# Fitting a minibinder to the helices and loop of a bromodomain

A surface that mixes oily side chains with charged ones poses two problems at once. A binder has to cover the nonpolar patches, and it has to offer partners to the polar groups it takes away from water. This site belongs to the bromodomain of the *Dictyostelium discoideum* protein Bromodomain and WD repeat-containing DDB_G0285837, and the binder is a helical miniprotein of 87 residues.

Target sequence: EKIENLKKEMKEFLENDEITDIYSEPVDLKLYPLYIRFVPHPMDISTIIKRLESSYYRSLDAIYFDAKLIMIDAYVYNKPNTMVAKNSKLVFHRISDILKEA

Starting binder: MVEEIRRKLPGMSPPDRRLVEEFLRIVEALQAGELPTLEEFSSIVRRALQAMYASRDRDVFDAMAAILEFLAEEFPEQYEAYRRSLQ

Computed backbone of the complex, before any changes:
């Protein structure tokens, strides 16, 4: 039940908020083959949703850690003072709030 | 930025507070004109990122993010050199 509410809120966030655009799907490593050298632990919103759907997570803390990766990866790959990186902060905070409500 | 982070210090655990205070001293030294070597600058960035990975306190996480923003804004050439070293 908590997992179903998390899935619903995450999908609604993904579909309805334009700040998710570049964080919605995994970075295409065929187009950006050097990405993994900067970012050893890629993460994105669709991957979190897929993990929720497959019961991958054992705790809310595990979900929180993946959400942090979205922001940390953006700060690593992009300079922290760019709008792209600052949008990742908004994405992380929204997911953090969704988890807090669960 | 420094003042916002200082206002959050009392709510942090003692080890987190000490860590954040260390970074604030680093920021203040940089604002006073101390010039780090590239190795020193890169270490500061790596340590802030490591603190973000490890932190369970959102105020600590947000403080480290703000410090990274400061470093990228004030030292853009050094930040770029750090990023190139990751290749």
């Amino acid at each position: 039940e908590k997992i179903e509410n998390l899935k619903k809120e995450m999908k609604e966030f993904l579909e309805n908020d334009e700040i998710t655009d570049i964080y919605s799907e995994p970075v295409d490593l065929k187009l950006y083959p050097l990405y993994i050298r900067f970012v050893p632990h890629p993460m994105d919103i669709s991957t979190i949703i897929k993990r929720l759907e497959s019961s991958y997570y054992r705790s809310l803390d595990a979900i929180y850690f993946d959400a942090k990766l979205i922001m940390i990866d953006a700060y690593v790959y992009n300079k922290p003072n760019t709008m792209v990186a600052k949008n990742s902060k908004l994405v992380f905070h929204r997911i953090s709030d969704i988890l807090k409500e669960a | 930025m420094v003042e916002e982070i200082r206002r959050k210090l009392p709510g942090m655990s003692p080890p987190d507070r000490r860590l954040v205070e260390e970074f604030l001293r680093i920021v203040e030294a940089l604002q006073a004109g101390e010039l780090p070597t590239l190795e020193e600058f890169s270490s500061i960035v790596r340590r802030a990122l490591q603190a973000m990975y490890a932190s369970r306190d959102r105020d600590v996480f947000d403080a480290m993010a703000a410090i990274l923003e400061f470093l990228a804004e004030e030292f853009p050439e050094q930040y770029e050199a750090y990023r190139r070293s990751l290749q």

Nothing here is measured in the lab: structures and binding effects alike are computational predictions. Each trial makes one change to the parent sequence, meaning the best design so far, and is compared with it.

## The central patch around target Lys68 and Ile72

Trial 1 is F61W, in binder helix 4, and the model predicts impaired binding. Phe61 rests against target Lys68, Met71, Ile72 and Phe92. Tryptophan loses Ile72 while keeping the others, which suggests that its larger ring fits this patch less comfortably.

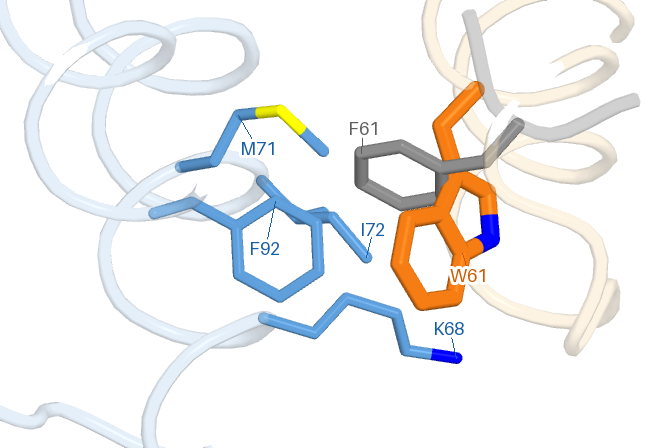
F61W beside target Lys68, Met71, Ile72 and Phe92, with the old side chain gray, the new one orange and target residues blue. Dashes in these pictures mark polar contacts in a single prediction; a bond that most other predictions lack is treated as absent in the text.

The Y53A form of the binder is predicted to grip less tightly. Tyr53, in helix 3, lies against target Leu69 and Ile72 while its backbone hydrogen-bonds to Lys68. Alanine keeps that bond but cannot reach Leu69, and binder Met52 loses its own backbone bond to Lys68.

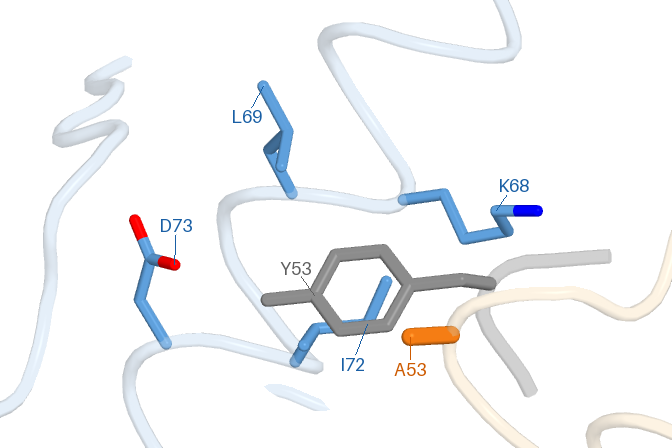
Y53A with target Lys68, Leu69, Ile72 and Asp73.

The Y53N variant also loses predicted affinity. Short, polar asparagine gives up target Leu69, and binder Met52 trades contact with target Ile72 for Tyr75. Poorer coverage of the nonpolar patch may be the cost.

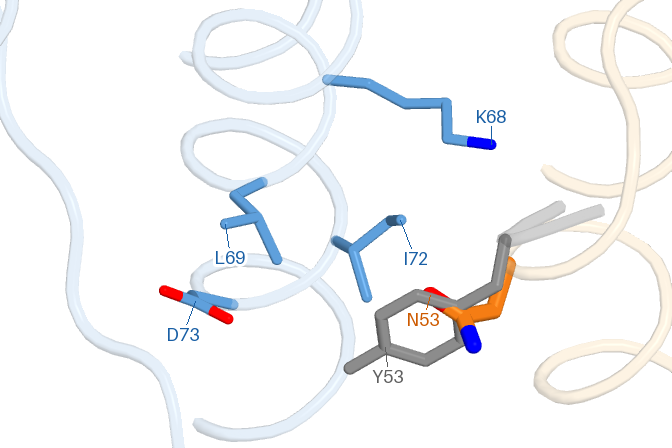
Y53N with target Lys68, Leu69, Ile72 and Asp73.

## From the target's loop back to the central patch

If you make R83S in binder helix 5, computed binding stays about the same. Arg83 hydrogen-bonds to the backbone of target Tyr77 and leans on Lys79, whereas serine only grazes Phe38. The arginine's contacts appear to bring little net benefit.

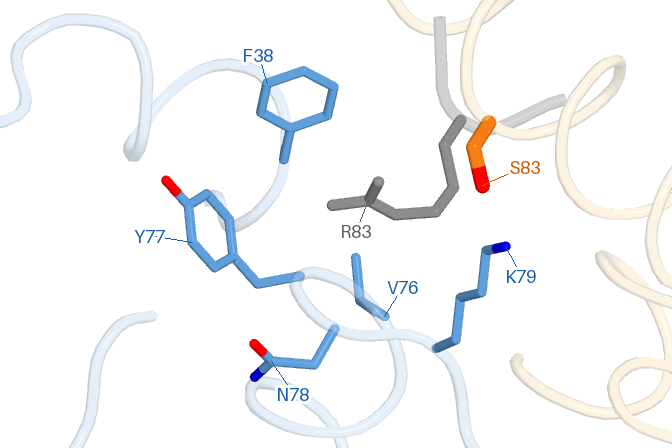
R83S near target Phe38, Tyr77 and Lys79.

With Y53L, predicted binding goes down. Leucine keeps target Ile72 and the backbone bond to Lys68, and it touches Phe65 in place of Leu69. Being hydrophobic is apparently not enough to replace this tyrosine.

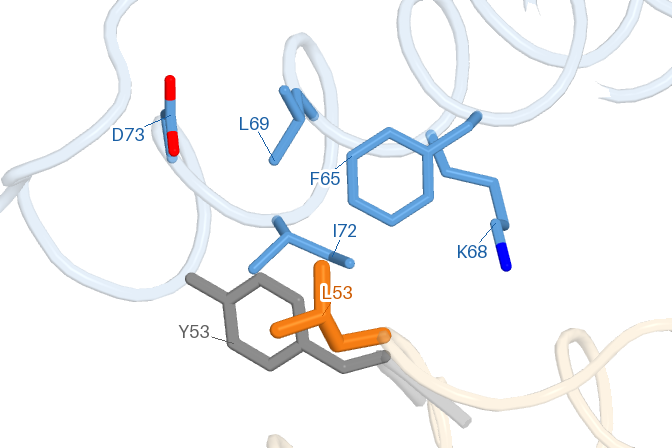
Y53L with target Phe65, Lys68, Leu69 and Ile72.

For E69Q, in helix 4, the model reports essentially unaltered binding. Glu69 forms a salt bridge with target Lys89, hydrogen-bonds to Tyr75 and touches Pro80. Neutral glutamine drops both polar links and settles against Pro80 and Asn81. Water competes for such links, which may limit their worth.

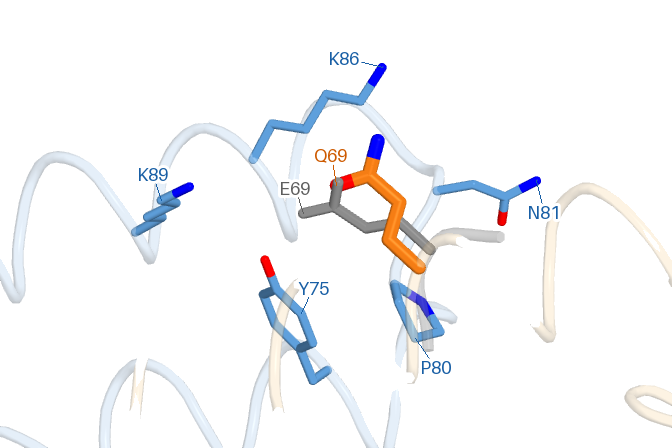
E69Q among target Tyr75, Pro80, Asn81 and Lys89.

The Y53R form is predicted to hold the target more tightly, and it becomes the parent sequence. Arginine keeps target Ile72 and the backbone bond to Lys68, but loses Leu69 just as the other replacements do, so direct contacts don't explain the gain. Attraction to nearby target Asp73 is possible, although no salt bridge appears.

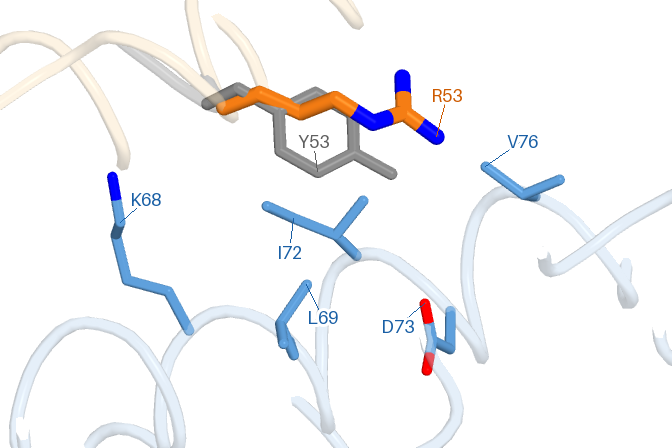
Y53R with target Lys68, Leu69, Ile72, Asp73 and Val76.

Next door in helix 3, the M52F variant loses a great deal of predicted affinity. Phenylalanine keeps target Ile72 and adds Met71 and Tyr75, but the backbones of binder residues 52 and 53 both lose their bonds to target Lys68. Binder Leu49 also leaves target Val76. A rigid ring may disturb a fit that flexible methionine allows.

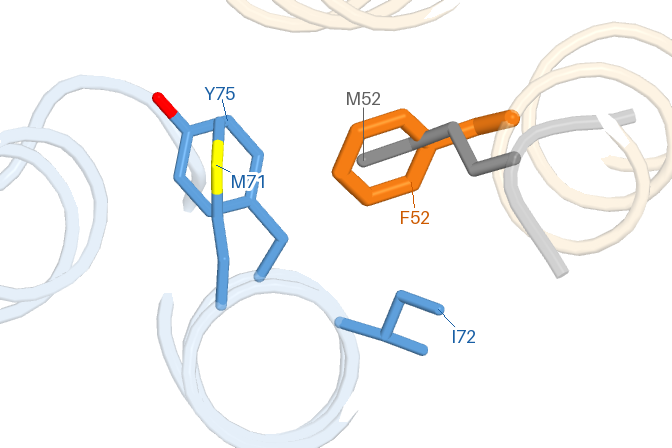
M52F against target Met71, Ile72 and Tyr75.

## Along binder helix 4

Make E73R, and predicted binding stays roughly where it is. Glu73 hydrogen-bonds to target Asn81, which arginine only brushes. Binder Glu69 picks up a backbone bond to that asparagine, perhaps offsetting the loss.

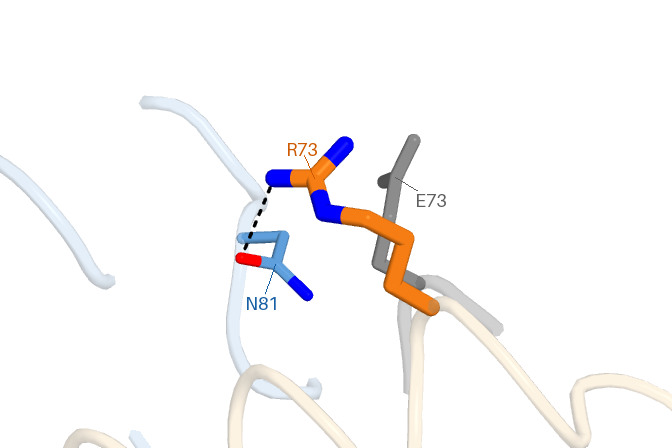
E73R beside target Asn81.

What happens with A72R is that computed binding falls. Ala72 sits against Pro80 and Asn81 in the target's loop. Arginine reaches target Tyr75 and bonds to the backbones of Asn78 and Lys79, but its neighbours seem to pay: binder Ala65 loses its contact with Tyr75, Glu69 its hydrogen bond to Tyr75, and Leu68 its contact with Pro80.

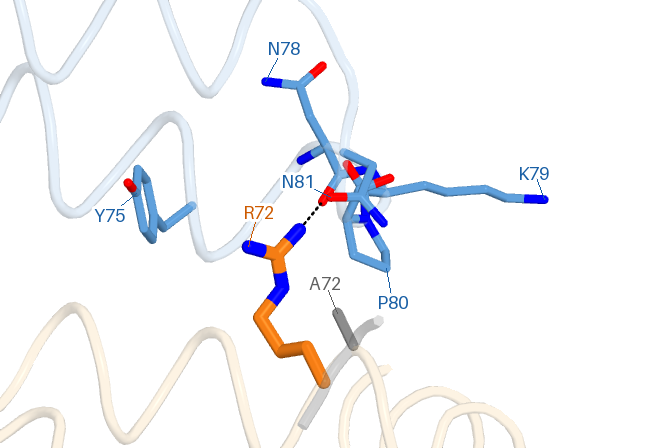
A72R with target Tyr75, Asn78, Lys79, Pro80 and Asn81.

The model's verdict on R58K is severely impaired binding. In the parent sequence, Arg58 lies against target His93, hydrogen-bonds to Ser96 and forms a salt bridge with Asp97. Lysine has the same charge yet makes only glancing contacts. The site probably depends on arginine's reach and its broad guanidinium group, which can bond to several partners at once.

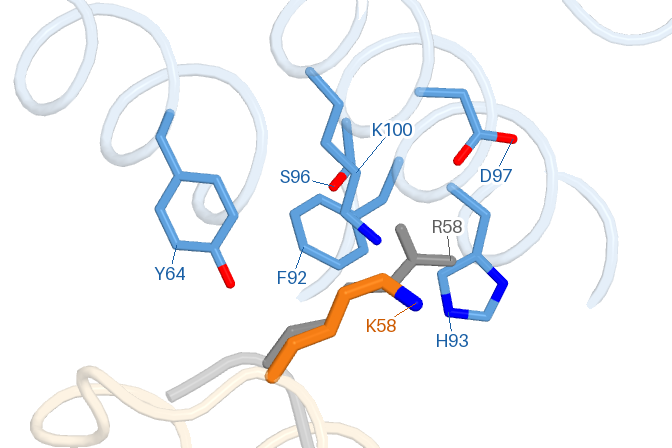
R58K near target Phe92, His93, Ser96, Asp97 and Lys100.

The E69F form is expected to grip far less tightly. Like glutamine, phenylalanine gives up target Tyr75 and Lys89 and lies on Pro80 and Asn81, so those lost bonds alone cannot explain the drop. Here binder Leu68 also comes off Pro80 and Ala72 off Asn81, suggesting that the ring crowds the loop.

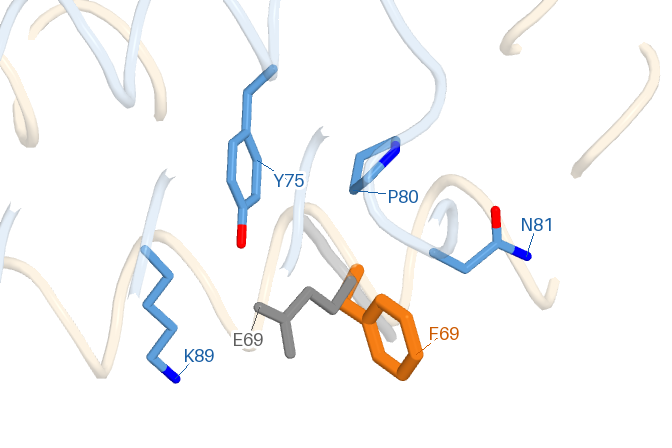
E69F among target Tyr75, Pro80, Asn81 and Lys89.

The A65W variant suffers a large loss of predicted affinity. The methyl group of Ala65 sits against target Tyr75, and with tryptophan there the model cannot place the binder reliably. Lack of room is a likely cause, though there are no dependable contacts to confirm it.

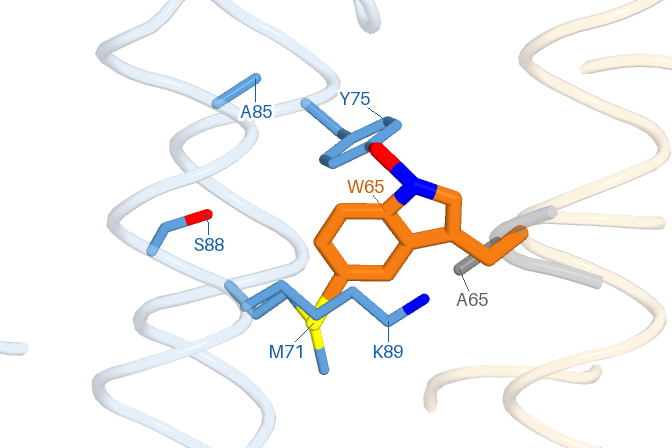
A65W with target Met71, Tyr75, Ala85, Ser88 and Lys89.

If you make A72L, modelled binding drops sharply. Leucine keeps target Pro80 and Asn81 and adds Lys79, but binder Glu73 loses its bond to Asn81. As with arginine here, binder Ala65 and Leu68 part from target Tyr75 and Pro80. Extra bulk seems to prop the helix away from the surface.

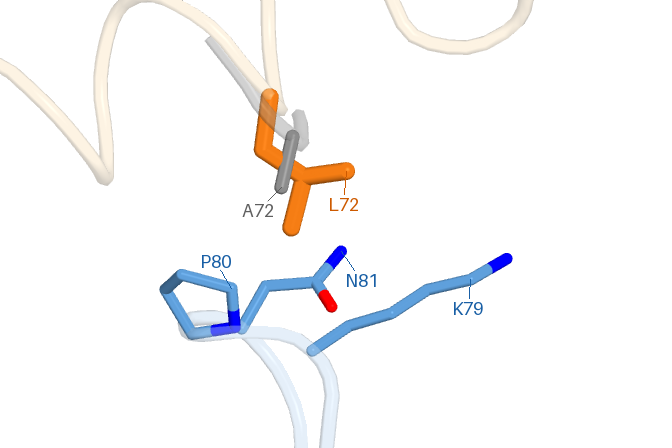
A72L against target Lys79, Pro80 and Asn81.

## The target helix from Tyr64 to Val76

With L49Y, in binder helix 3, predicted binding goes up. Leu49 touches only target Val76. Tyrosine keeps that contact, lies against Tyr75 and hydrogen-bonds to its backbone, so a ring tipped with a hydroxyl plausibly serves both the nonpolar and polar needs of this spot. The change joins Y53R in the parent sequence.

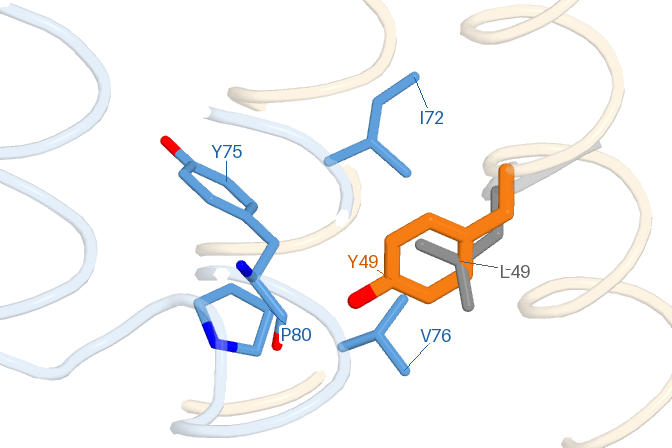
L49Y with target Ile72, Tyr75, Val76 and Pro80.

For F61I, the model predicts improved binding, and this change is carried forward too. Isoleucine keeps target Lys68, Met71 and Phe92 and exchanges Ile72 for Tyr64. Around it, binder Met52 gains target Met71, binder Arg58 gains target Phe92, and the backbone of binder Arg56 bonds to target Tyr64. Since tryptophan also loses Ile72, size looks like the better explanation: a smaller side chain may let its neighbours settle closer.

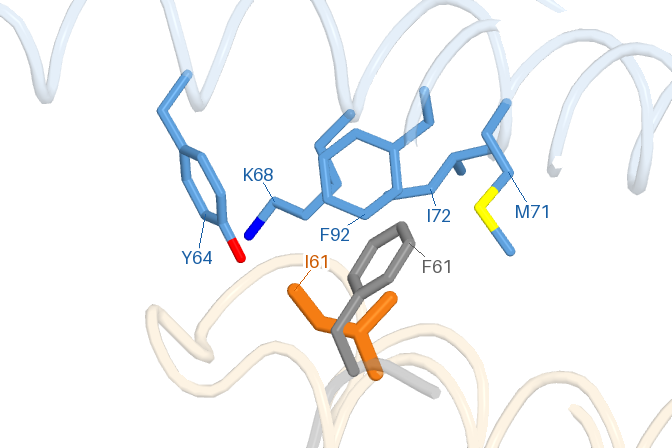
F61I among target Tyr64, Lys68, Met71, Ile72 and Phe92.

The A54E form is predicted to grip about as tightly as the parent sequence. Alanine and glutamate alike only skim target Phe65 and Lys68 from helix 3, and the new charge forms no salt bridge.

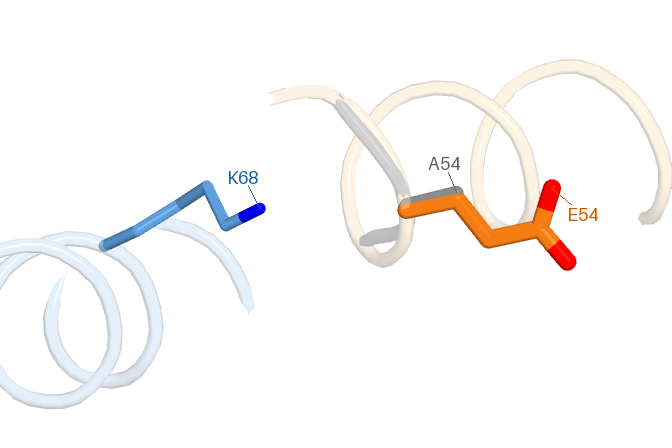
A54E beside target Lys68.

## The loop at target Lys79 and Pro80

The R83E variant roughly keeps its predicted affinity. Glutamate gives up arginine's contacts with target Phe38 and Tyr77 and forms a salt bridge to Lys79. Binder Glu80 loses its own bridge to that lysine, so the new pairing appears merely to replace an old one.

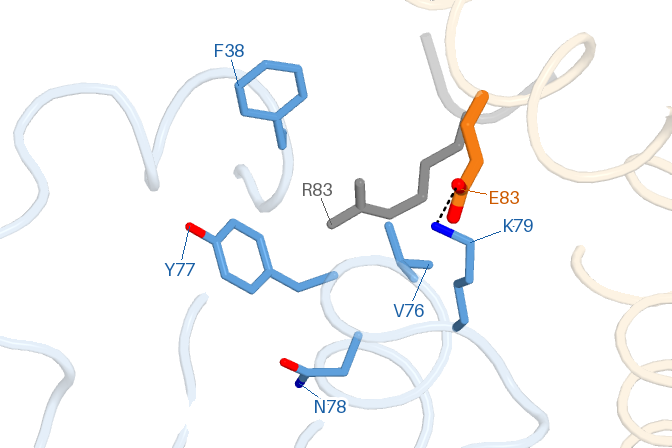
R83E near target Phe38, Tyr77 and Lys79.

What happens with A72P is that predicted binding falls steeply. Proline keeps target Pro80 but loses Asn81, and the binder shifts position. Its Tyr49 leaves target Tyr75 for Pro40, His41 and Ile72, and binder Met52 loses its bond to target Lys68. Proline lacks the backbone NH that a helix relies on, so it may distort helix 4.

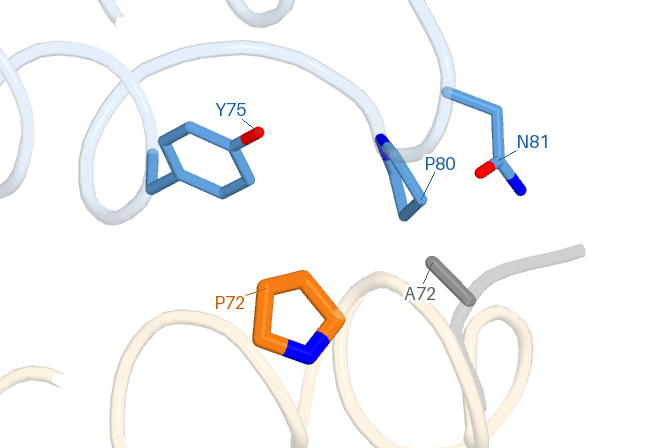
A72P with target Tyr75, Pro80 and Asn81.

## The whole interface

The best design combines L49Y, Y53R and F61I. It is predicted to bind far better than the starting binder, with a confidently modelled interface.

Final binder: MVEEIRRKLPGMSPPDRRLVEEFLRIVEALQAGELPTLEEFSSIVRRAYQAMRASRDRDVIDAMAAILEFLAEEFPEQYEAYRRSLQ

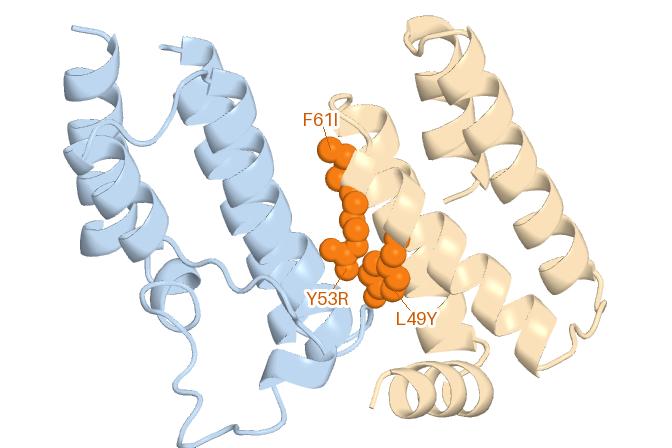
The final complex, with the target pale blue, the binder pale orange and the side chains that differ from the start as orange spheres.

On the target's central helix, the predictions favor tyrosine at binder position 49, where it can both pack and hydrogen-bond, flexible methionine at 52, arginine at 53 and compact, nonpolar isoleucine at 61. They also favor preserving the backbone bonds to target Lys68. At binder position 58, arginine engages target His93, Ser96 and Asp97, and lysine is a poor substitute.

Where helix 4 passes target Tyr75 and Pro80, the predictions favor alanine at binder positions 65 and 72 and a polar glutamate or glutamine at 69. Binder positions 54, 73 and 83 tolerate the changes tried. The things to avoid are aromatic rings at 52, 65 and 69, tryptophan at 61, and bulk or proline at 72. On this modelled surface, a side chain that gains contacts of its own can still weaken predicted binding when its neighbours lose theirs.